# Side-chain substitutions in a minibinder against the Shimia 26 kDa periplasmic immunogenic protein

Target, the 26 kDa periplasmic immunogenic protein of Shimia (possibly one domain): MRIARLWMLVVALASPVGAMAGEITVTGYGRVDRVPDMATITLGVTHQADNAREAVSNVAQTSGAVLTTLREMGIDARDMRTSDLSLQPVWQHSSSSVHPPKVTGYSASNRVSVRVRDLEILGDILGRVTTDGANLFQGLTFGLQDAKPAQDEARRTAVADAKARATLYAEAAGVSLGSVISLSEAGVSAPRPMMMREALASDMAMPVAEGELSLSATVTLVFEIAE

Starting design, an 83-residue minibinder: GKEAEKEIAELKKEFRKELKKLNAELLEALRKYRQKLEKGGYLSEEEAEEFDEAIEEIFEEMLKAVEKFIARLEELQKKKKKQ

The two are predicted to dock like this:
Amino acid sequence: MRIARLWMLVVALASPVGAMAGEITVTGYGRVDRVPDMATITLGVTHQADNAREAVSNVAQTSGAVLTTLREMGIDARDMRTSDLSLQPVWQHSSSSVHPPKVTGYSASNRVSVRVRDLEILGDILGRVTTDGANLFQGLTFGLQDAKPAQDEARRTAVADAKARATLYAEAAGVSLGSVISLSEAGVSAPRPMMMREALASDMAMPVAEGELSLSATVTLVFEIAE
Amino acid sequence: GKEAEKEIAELKKEFRKELKKLNAELLEALRKYRQKLEKGGYLSEEEAEEFDEAIEEIFEEMLKAVEKFIARLEELQKKKKKQ
Repeated sequence: MRIARLWMLVVALASPVGAMAGEITVTGYGRVDRVPDMATITLGVTHQADNAREAVSNVAQTSGAVLTTLREMGIDARDMRTSDLSLQPVWQHSSSSVHPPKVTGYSASNRVSVRVRDLEILGDILGRVTTDGANLFQGLTFGLQDAKPAQDEARRTAVADAKARATLYAEAAGVSLGSVISLSEAGVSAPRPMMMREALASDMAMPVAEGELSLSATVTLVFEIAE
Repeated sequence: GKEAEKEIAELKKEFRKELKKLNAELLEALRKYRQKLEKGGYLSEEEAEEFDEAIEEIFEEMLKAVEKFIARLEELQKKKKKQ
């Protein structure tokens, strides 16, 4: 009787699906909040005159005094970033639409981005440089002088969060949590200074940075299921 | 003249005094919220918003003081030239 031997033997390729030890994959999050200990400001000098030479000369003179004041107050050269001098024509619009606008003068400016590492002197800086002739102020952002301790704390918190989450899952599933098989860091944020996007004219409000700084870390852990 | 120079000197003195006061308010706000962070590790959403509003208000006052000083100084300097 040969017919039963013709079983339509579907050769199921039973690939050896290895009995893999179970795994628990979790993402952990850590957040650390800090009060700032430094600020970055943009300040500078602008001057308008009838001719370009005078505008440039006045800005250069006043800017020099401002930079000297900043250095005398203990601002390190590494904490100052200067722009090149900018020169722009000033246009007069005709009340008649027949006449084109014309150049009536020049506006020159020079700007310095200043990192203030001692917030106790921030008001003194603003006071002295403004009385010296600084009249261009663009935003203020807070920061940390050394973010590494806070970043490391965020990392530790993220790992602890991942372990706590994995422990919860293992308990709910009725299994035991084993050792860490892998750890992958997705990223660690740094505190960001707010970027100035506005304010060239004195009638514009200076944008205000948020006071709180937040740092975060994200990690992915894979745990072996034990037992 | 001499009267304009005296007015300018007084304006500078009042301006620096106002900024020193606002800077002290800034430092007090930072101290208060540092104390809260040491106690709890982070601020609530309400506490964070309160802190940001306090800081924003202080900086707006600093900016107003600077703008007022600049406008007043220019006005007094024009008077000095006319004399």

The site comprised a helical face of the target around Gly123 to Thr131, strand residues including Phe137, Leu140 and Phe142, and a flank formed by Asp33 to Pro36 and the loop around Gly211. The binder's first helix ran from target Thr131 toward Asp33, and its second returned across the strand residues. All structures and binding effects here were computed and would need experiments to confirm them.

## 1. Ile55→Met/Glu56→Gln/Glu60→Gln

The first mutant carried Ile55→Met/Glu56→Gln/Glu60→Gln and was predicted to bind more readily than the starting design. On the second helix, Met55 kept isoleucine's contact with target Phe142 and also reached Gly211. Gln56 only grazed the target, and position 60 made no lasting contact in either form. The longer methionine may have fitted better, or removing negative charge near an acidic target loop may have helped. This mutant became the working design.

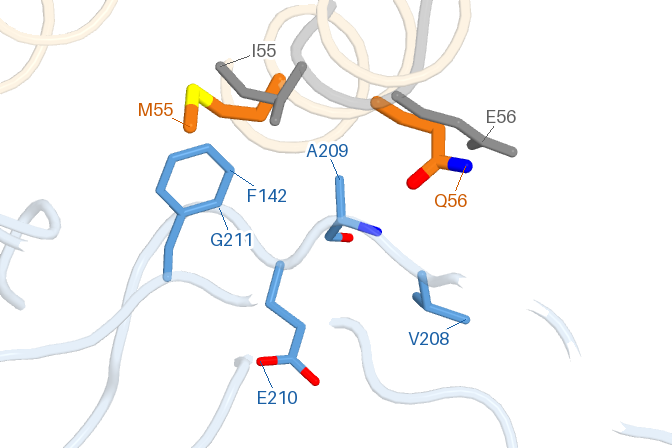
Ile55→Met and Glu56→Gln near target Phe142 and Val208 to Gly211, with old side chains gray, new ones orange and target residues blue. Throughout, dashed lines are the polar contacts of just the one model drawn; a bond that most other predictions lack is treated as absent in the text.

## 2. Leu30→Phe/Asp52→Ala/Phe59→Ser

Binding was modelled for Leu30→Phe/Asp52→Ala/Phe59→Ser, which neither helped nor hurt. Phe30 extended the first helix's contact from target Val35 to Pro36, Leu119 and Phe142. Ala52 traded a hydrogen bond to the target's Glu212 backbone for contact with Met195, while Ser59 gave up target Leu140 and Pro207. Gains and losses may have cancelled, and the working design stayed unchanged.

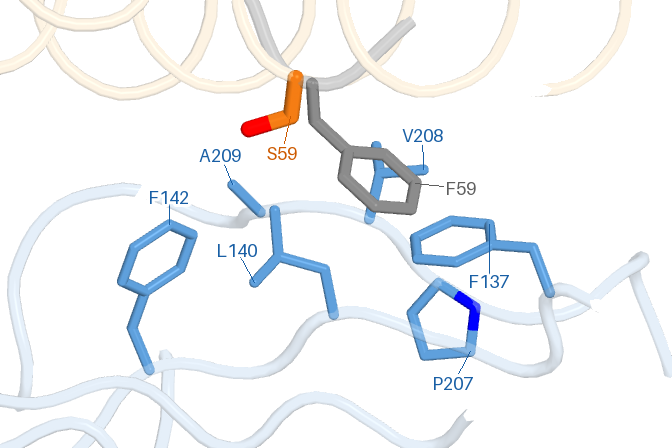
Phe59→Ser near target Leu140, Phe142 and Pro207 to Ala209.

## 3. Leu19→Gln/Leu37→Tyr/Met55→Val

With Leu19→Gln/Leu37→Tyr/Met55→Val in place, the binder fell far below the working design in predicted binding. It had no reliable placement, leaving only the old contacts as clues. Leu19 had rested on target Gly123 and Leu126, Leu37 on Asp33 and Arg34, and Met55 on Phe142 and Gly211. Added polarity, added bulk or shortened reach, respectively, could have disturbed these contacts.

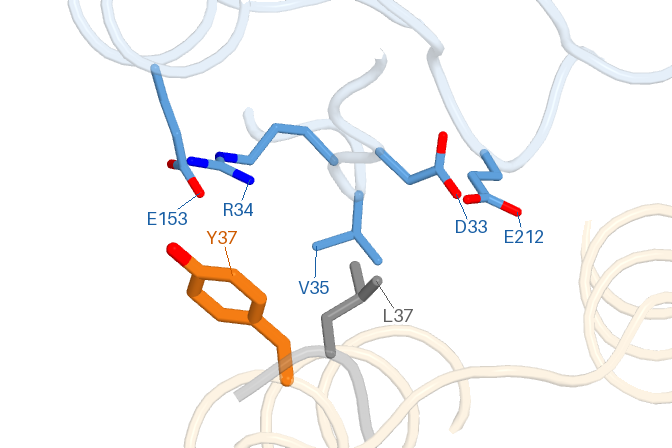
Leu37→Tyr, overlaid on the earlier pose, near target Asp33, Arg34 and Val35.

## 4. Leu19→Phe/Tyr33→Arg/Phe51→Arg

Checked in silico, Leu19→Phe/Tyr33→Arg/Phe51→Arg looked like a large downgrade. No dependable complex emerged. Binder Tyr33 had only brushed the target, but Phe51 had bridged target Val35, Pro36, Gly211 and Glu212, a job a flexible, charged arginine might do poorly. A ring at position 19 may also have crowded the target helix.

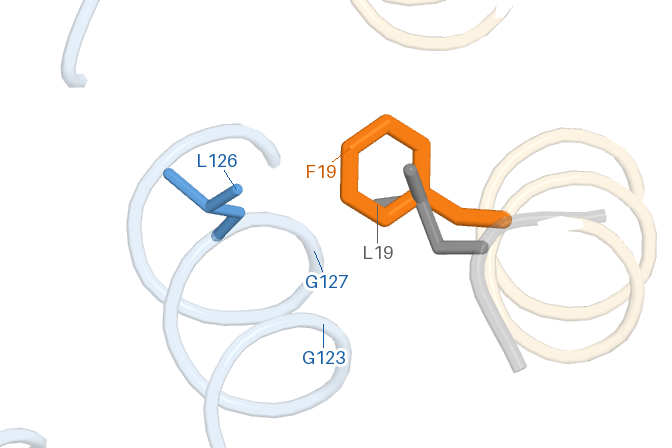
Leu19→Phe beside target Gly123, Leu126 and Gly127.

## 5. Lys12→Asn/Leu43→Tyr

According to the prediction, Lys12→Asn/Leu43→Tyr made the binder much worse at holding the target. Its position became uncertain. Lys12 had lightly touched target Thr131, and Leu43, in the binder's connecting loop, had lain against target Glu212. These modest contacts did not explain so large a loss.

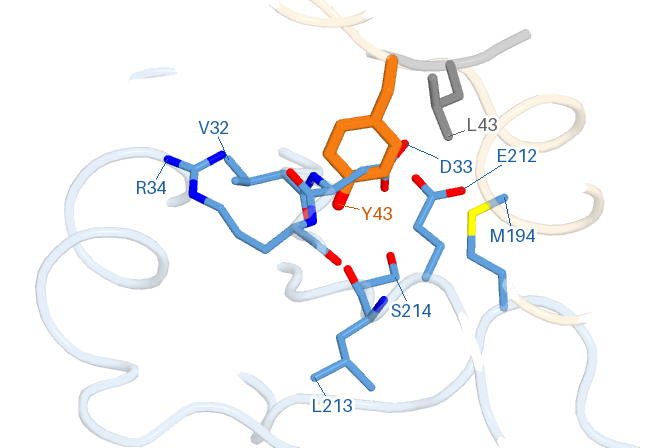
Leu43→Tyr, overlaid on the earlier pose, near target Asp33, Arg34 and Glu212.

## 6. Phe15→Thr/Asn23→Ile/Leu63→Ile

The mutant bearing Phe15→Thr/Asn23→Ile/Leu63→Ile was predicted to bind far less readily, with no settled pose. Phe15 had covered target Gly127, Thr130 and Thr131, and Leu63 had met Phe137. Asn23 had hydrogen-bonded to the target backbone at Leu119, Glu120 and Gly123. An isoleucine side chain cannot make those bonds, which made it a plausible culprit, though not an isolated one.

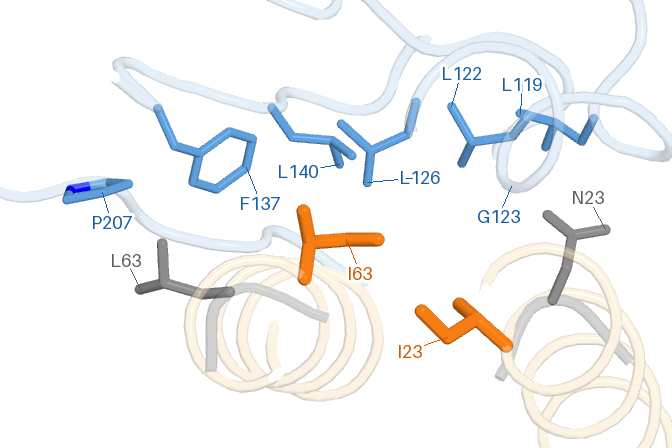
Asn23→Ile and Leu63→Ile, overlaid on the earlier pose, near target Leu119, Gly123 and Phe137.

## 7. Arg34→Ile/Phe51→Ile/Asp52→His

Evaluation of Arg34→Ile/Phe51→Ile/Asp52→His showed that it badly hurt predicted binding. The binder could not be placed with confidence. All these changes faced one flank, where binder Arg34 had touched target Val35 and Asp52 had bonded to the target's Glu212 backbone. Isoleucine at 51 may have been too short to span that flank as phenylalanine had.

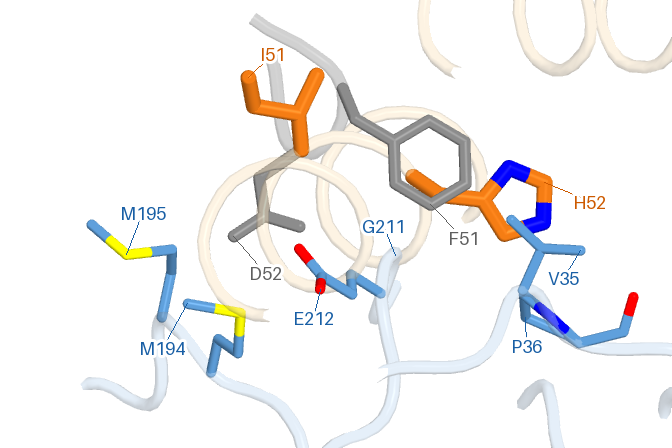
Phe51→Ile and Asp52→His, overlaid on the earlier pose, near target Val35, Pro36, Gly211 and Glu212.

## 8. Phe15→Ser/Phe69→Lys

With Phe15→Ser/Phe69→Lys, the modelled binder greatly underperformed the working design and lacked a credible pose. The two rings, one from each helix, had both lain over target Thr130 and Thr131. A small hydroxyl side chain and a charged lysine probably could not replace that shared nonpolar cover.

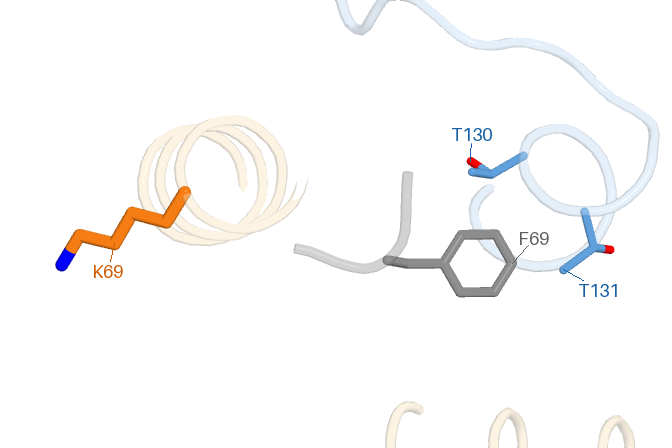
Phe69→Lys, overlaid on the earlier pose, beside target Thr130 and Thr131.

## 9. Phe15→Asn/Asn23→Thr/Lys68→Asn

In silico, Phe15→Asn/Asn23→Thr/Lys68→Asn appeared to be a severe downgrade. The binding arrangement was unresolved. Lys68 had made no steady target contact, so suspicion fell on the other positions. Asn15 offered less surface than phenylalanine, and Thr23, although polar, lacked the amide that had engaged the target backbone.

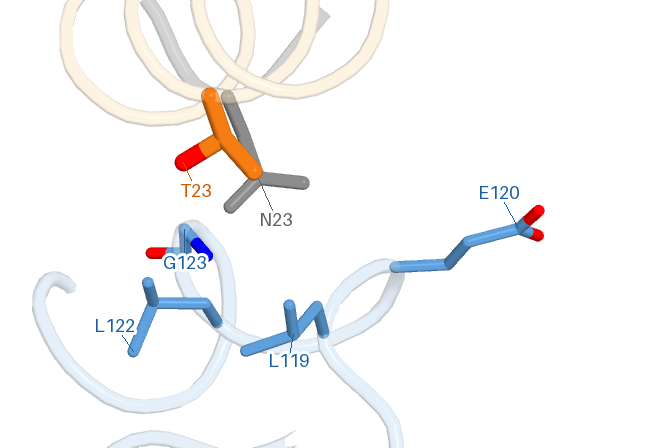
Asn23→Thr near target Leu119, Glu120, Leu122 and Gly123.

## 10. Asn23→Asp/Leu27→Trp

The prediction had Asn23→Asp/Leu27→Trp holding the target far less well, with no trustworthy pose. Aspartate keeps asparagine's shape but cannot normally donate a side-chain hydrogen bond, and it would put negative charge near target Glu120. Tryptophan may also have been too bulky where Leu27 had met target Leu119 and Glu120.

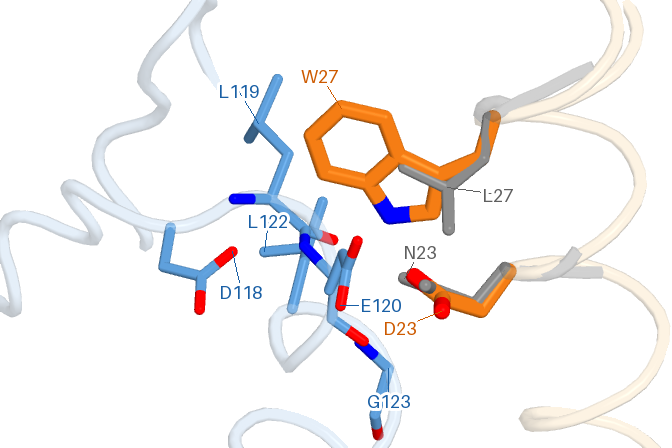
Asn23→Asp and Leu27→Trp, overlaid on the earlier pose, near target Asp118 to Glu120 and Gly123.

## 11. Phe15→Met/Asn23→Asp/Phe69→Val

Carrying Phe15→Met/Asn23→Asp/Phe69→Val, the binder was expected to bind much less readily. It again had no clear placement. Methionine and valine kept the side chains over target Thr130 and Thr131 nonpolar but removed both rings. Because the amide at 23 was also gone, the result could not show whether nonpolar character alone sufficed.

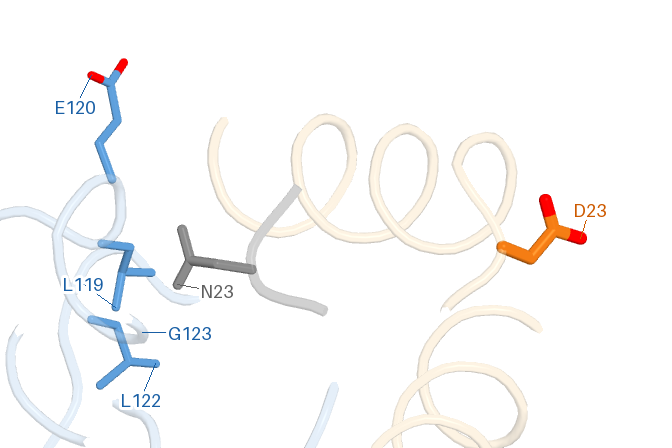
Asn23→Asp, overlaid on the earlier pose, near target Leu119, Glu120 and Gly123.

## 12. Leu43→Glu/Leu63→Val/Phe69→Leu

Modelling of Leu43→Glu/Leu63→Val/Phe69→Leu showed considerable harm to binding. Glu43 lost leucine's contact with target Glu212, perhaps through charge repulsion. Val63 still met target Phe137, while Leu69 kept Thr130 but lost Thr131. Binder Tyr33 and Val66 gained contacts with target Val35 and Thr130, respectively, apparently without compensating.

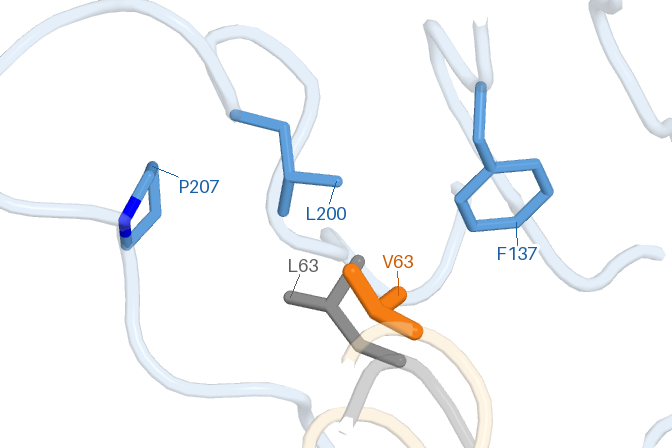
Leu63→Val near target Phe137, Leu200 and Pro207.

## 13. Phe15→Arg/Phe59→Trp

With Phe15→Arg/Phe59→Trp in place, the binder roughly matched the working design in predicted binding. Arg15 no longer covered target Thr130 but stayed against Gly127 and hydrogen-bonded to its backbone and to Thr131, suggesting that a long donor could substitute for the ring. Trp59 kept target Leu140 and exchanged Pro207 to Ala209 for Leu126. Binder Met62 also reached Leu126, while Phe69 lost target Thr131. Neither substitution was kept.

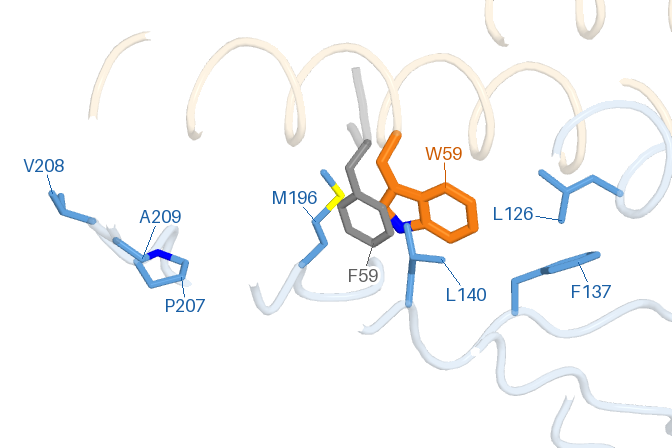
Phe59→Trp near target Leu126, Leu140 and Pro207 to Ala209.

## 14. Phe15→Ser/Phe51→Leu/Asp52→Ala

Phe15→Ser/Phe51→Leu/Asp52→Ala, checked in silico, came out as a major downgrade. Ser15 made no lasting target contact, and Leu51 touched target Leu213 instead of bridging Val35 and Pro36 to the Gly211 loop. Ala52 lost its backbone hydrogen bond and met target Met194. Binder Arg16 gained a bond to target Thr131, while Ile70 lost Thr130. Since Ala52 had been tolerated in mutant 2, the missing rings were the likelier cause.

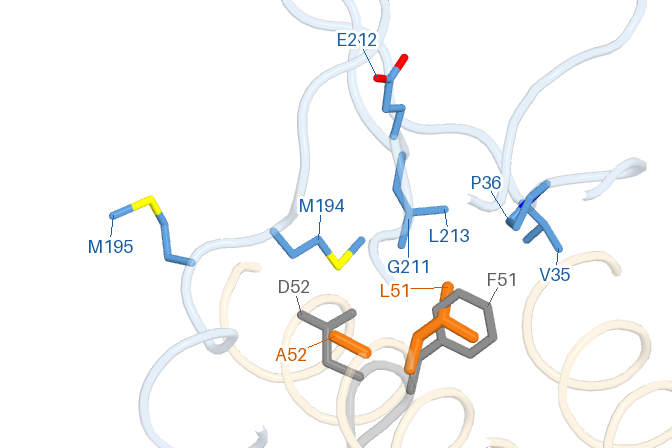
Phe51→Leu and Asp52→Ala near target Val35, Pro36, Met194 and Gly211 to Leu213.

## 15. Phe59→Gln/Leu63→Thr

According to the prediction, Phe59→Gln/Leu63→Thr made the binder better at holding the target. Gln59 left target Pro207 to Ala209, lay against Leu140 and Phe142, and hydrogen-bonded to the Leu140 backbone. Thr63 retained target Phe137, and binder Met62 newly settled against target Leu122, Leu126 and Leu140. The amide may have satisfied an exposed strand backbone while the smaller side chains let the helix seat more snugly. Both substitutions entered the working design, with their separate contributions unknown.

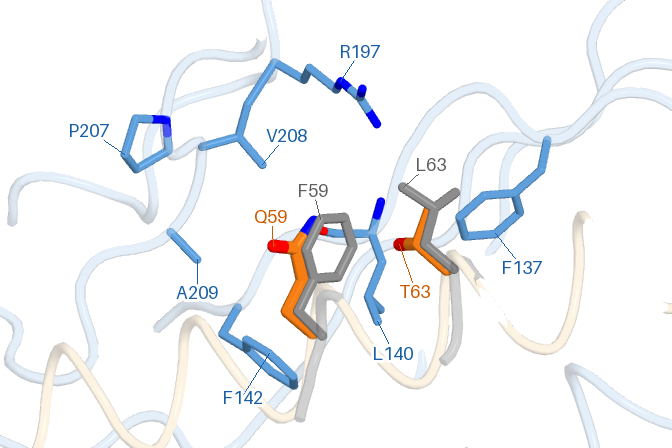
Phe59→Gln and Leu63→Thr near target Phe137, Leu140 and Phe142.

## 16. Leu27→Asp/Leu43→Gln/Glu67→Arg

The mutant with Leu27→Asp/Leu43→Gln/Glu67→Arg was predicted to bind about as readily as the new working design. Arg67 hydrogen-bonded to the target backbone at Phe137 and Gln138, where glutamate had only skimmed Phe137. Asp27 loosened contact with target Leu119 and Glu120, and Gln43 made no steady contact. Elsewhere, binder Leu30 and Met55 gained contacts while Leu37 and Phe51 lost some. These shifts may have balanced, and none of the substitutions was retained.

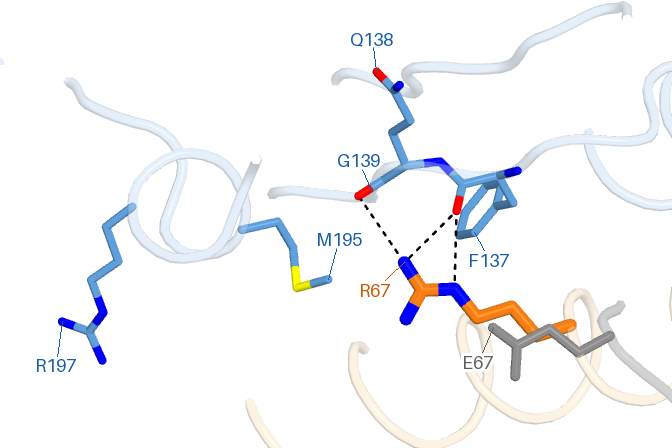
Glu67→Arg near target Phe137, Gln138 and Gly139.

## 17. Phe69→Lys/Leu73→Arg

Binding was computed for Phe69→Lys/Leu73→Arg, which hurt it greatly. No convincing pose remained. Phe15 was intact this time and Leu73 had not steadily touched the target, which pointed to the loss of Phe69 over target Thr130 and Thr131. Arg73 might also have disturbed the binder's own fold.

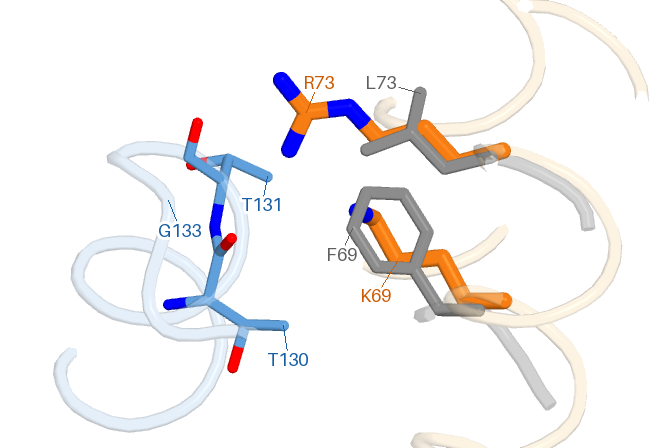
Phe69→Lys and Leu73→Arg, overlaid on the earlier pose, near target Thr130, Thr131 and Gly133.

## 18. Leu30→Val/Asp52→Glu/Glu67→Ser

With Leu30→Val/Asp52→Glu/Glu67→Ser in place, the binder was predicted to equal the working design, or nearly so. Val30 sat more firmly on target Val35 and Pro36, Glu52 lost aspartate's bond to the target's Gly211 backbone, and Ser67 remained marginal. Binder Leu26 gained target Leu119, while Phe15 lost Thr130 and Met62 lost Leu126. The bond from position 52 again seemed dispensable, and the working design stood.

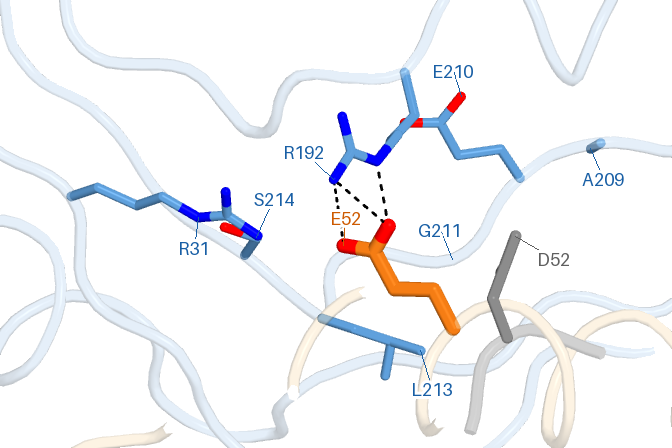
Asp52→Glu near target Ala209, Glu210 and Gly211.

## The resulting design and the target's preferences

The best design was mutant 15, combining Ile55→Met/Glu56→Gln/Phe59→Gln/Glu60→Gln/Leu63→Thr. It was predicted to bind far better than the starting design, with a confidently modelled interface.

Final sequence: GKEAEKEIAELKKEFRKELKKLNAELLEALRKYRQKLEKGGYLSEEEAEEFDEAMQEIQQEMTKAVEKFIARLEELQKKKKKQ

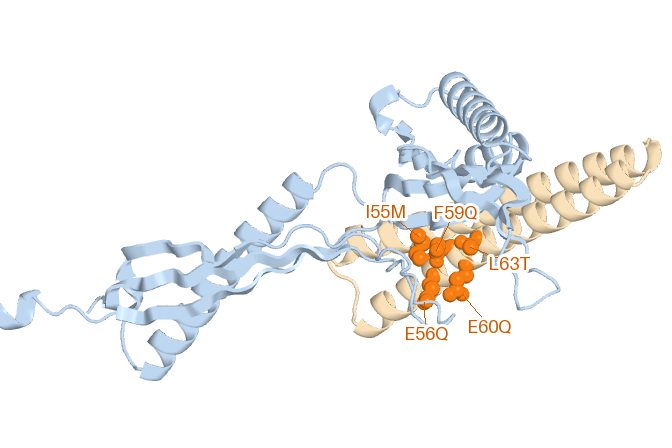
The whole final complex, with the target pale blue, the binder pale orange and side chains differing from the start as orange spheres.

Because substitutions always came in groups, preferences at single positions remained inferences. Against the target's helical face, the predictions favored the binder's Asn23 amide on the backbone from Leu119 to Gly123, a moderately sized nonpolar Leu19, and Phe15 and Phe69 over Thr130 and Thr131. On the far flank they favored a ring at binder position 51, bridging target Val35 and Pro36 to the Gly211 loop. Every mutant altering position 19, 23, 51 or 69 fared far worse, as did those with serine, threonine, asparagine or methionine at 15, where arginine was the only tolerated replacement.

Both predicted gains came from the second helix. There the favored arrangement put flexible Met55 against target Phe142, the Gln59 amide on the Leu140 backbone, Met62 against the target's leucines and compact Thr63 beside Phe137, with neutral glutamines at 56 and 60. Binder positions 27, 30, 52 and 67 allowed some variation. Overall, the predictions favored refining the contacts with the target's strands while avoiding any loss of the Asn23 amide or shrinking of the aromatic side chains at 15, 51 and 69.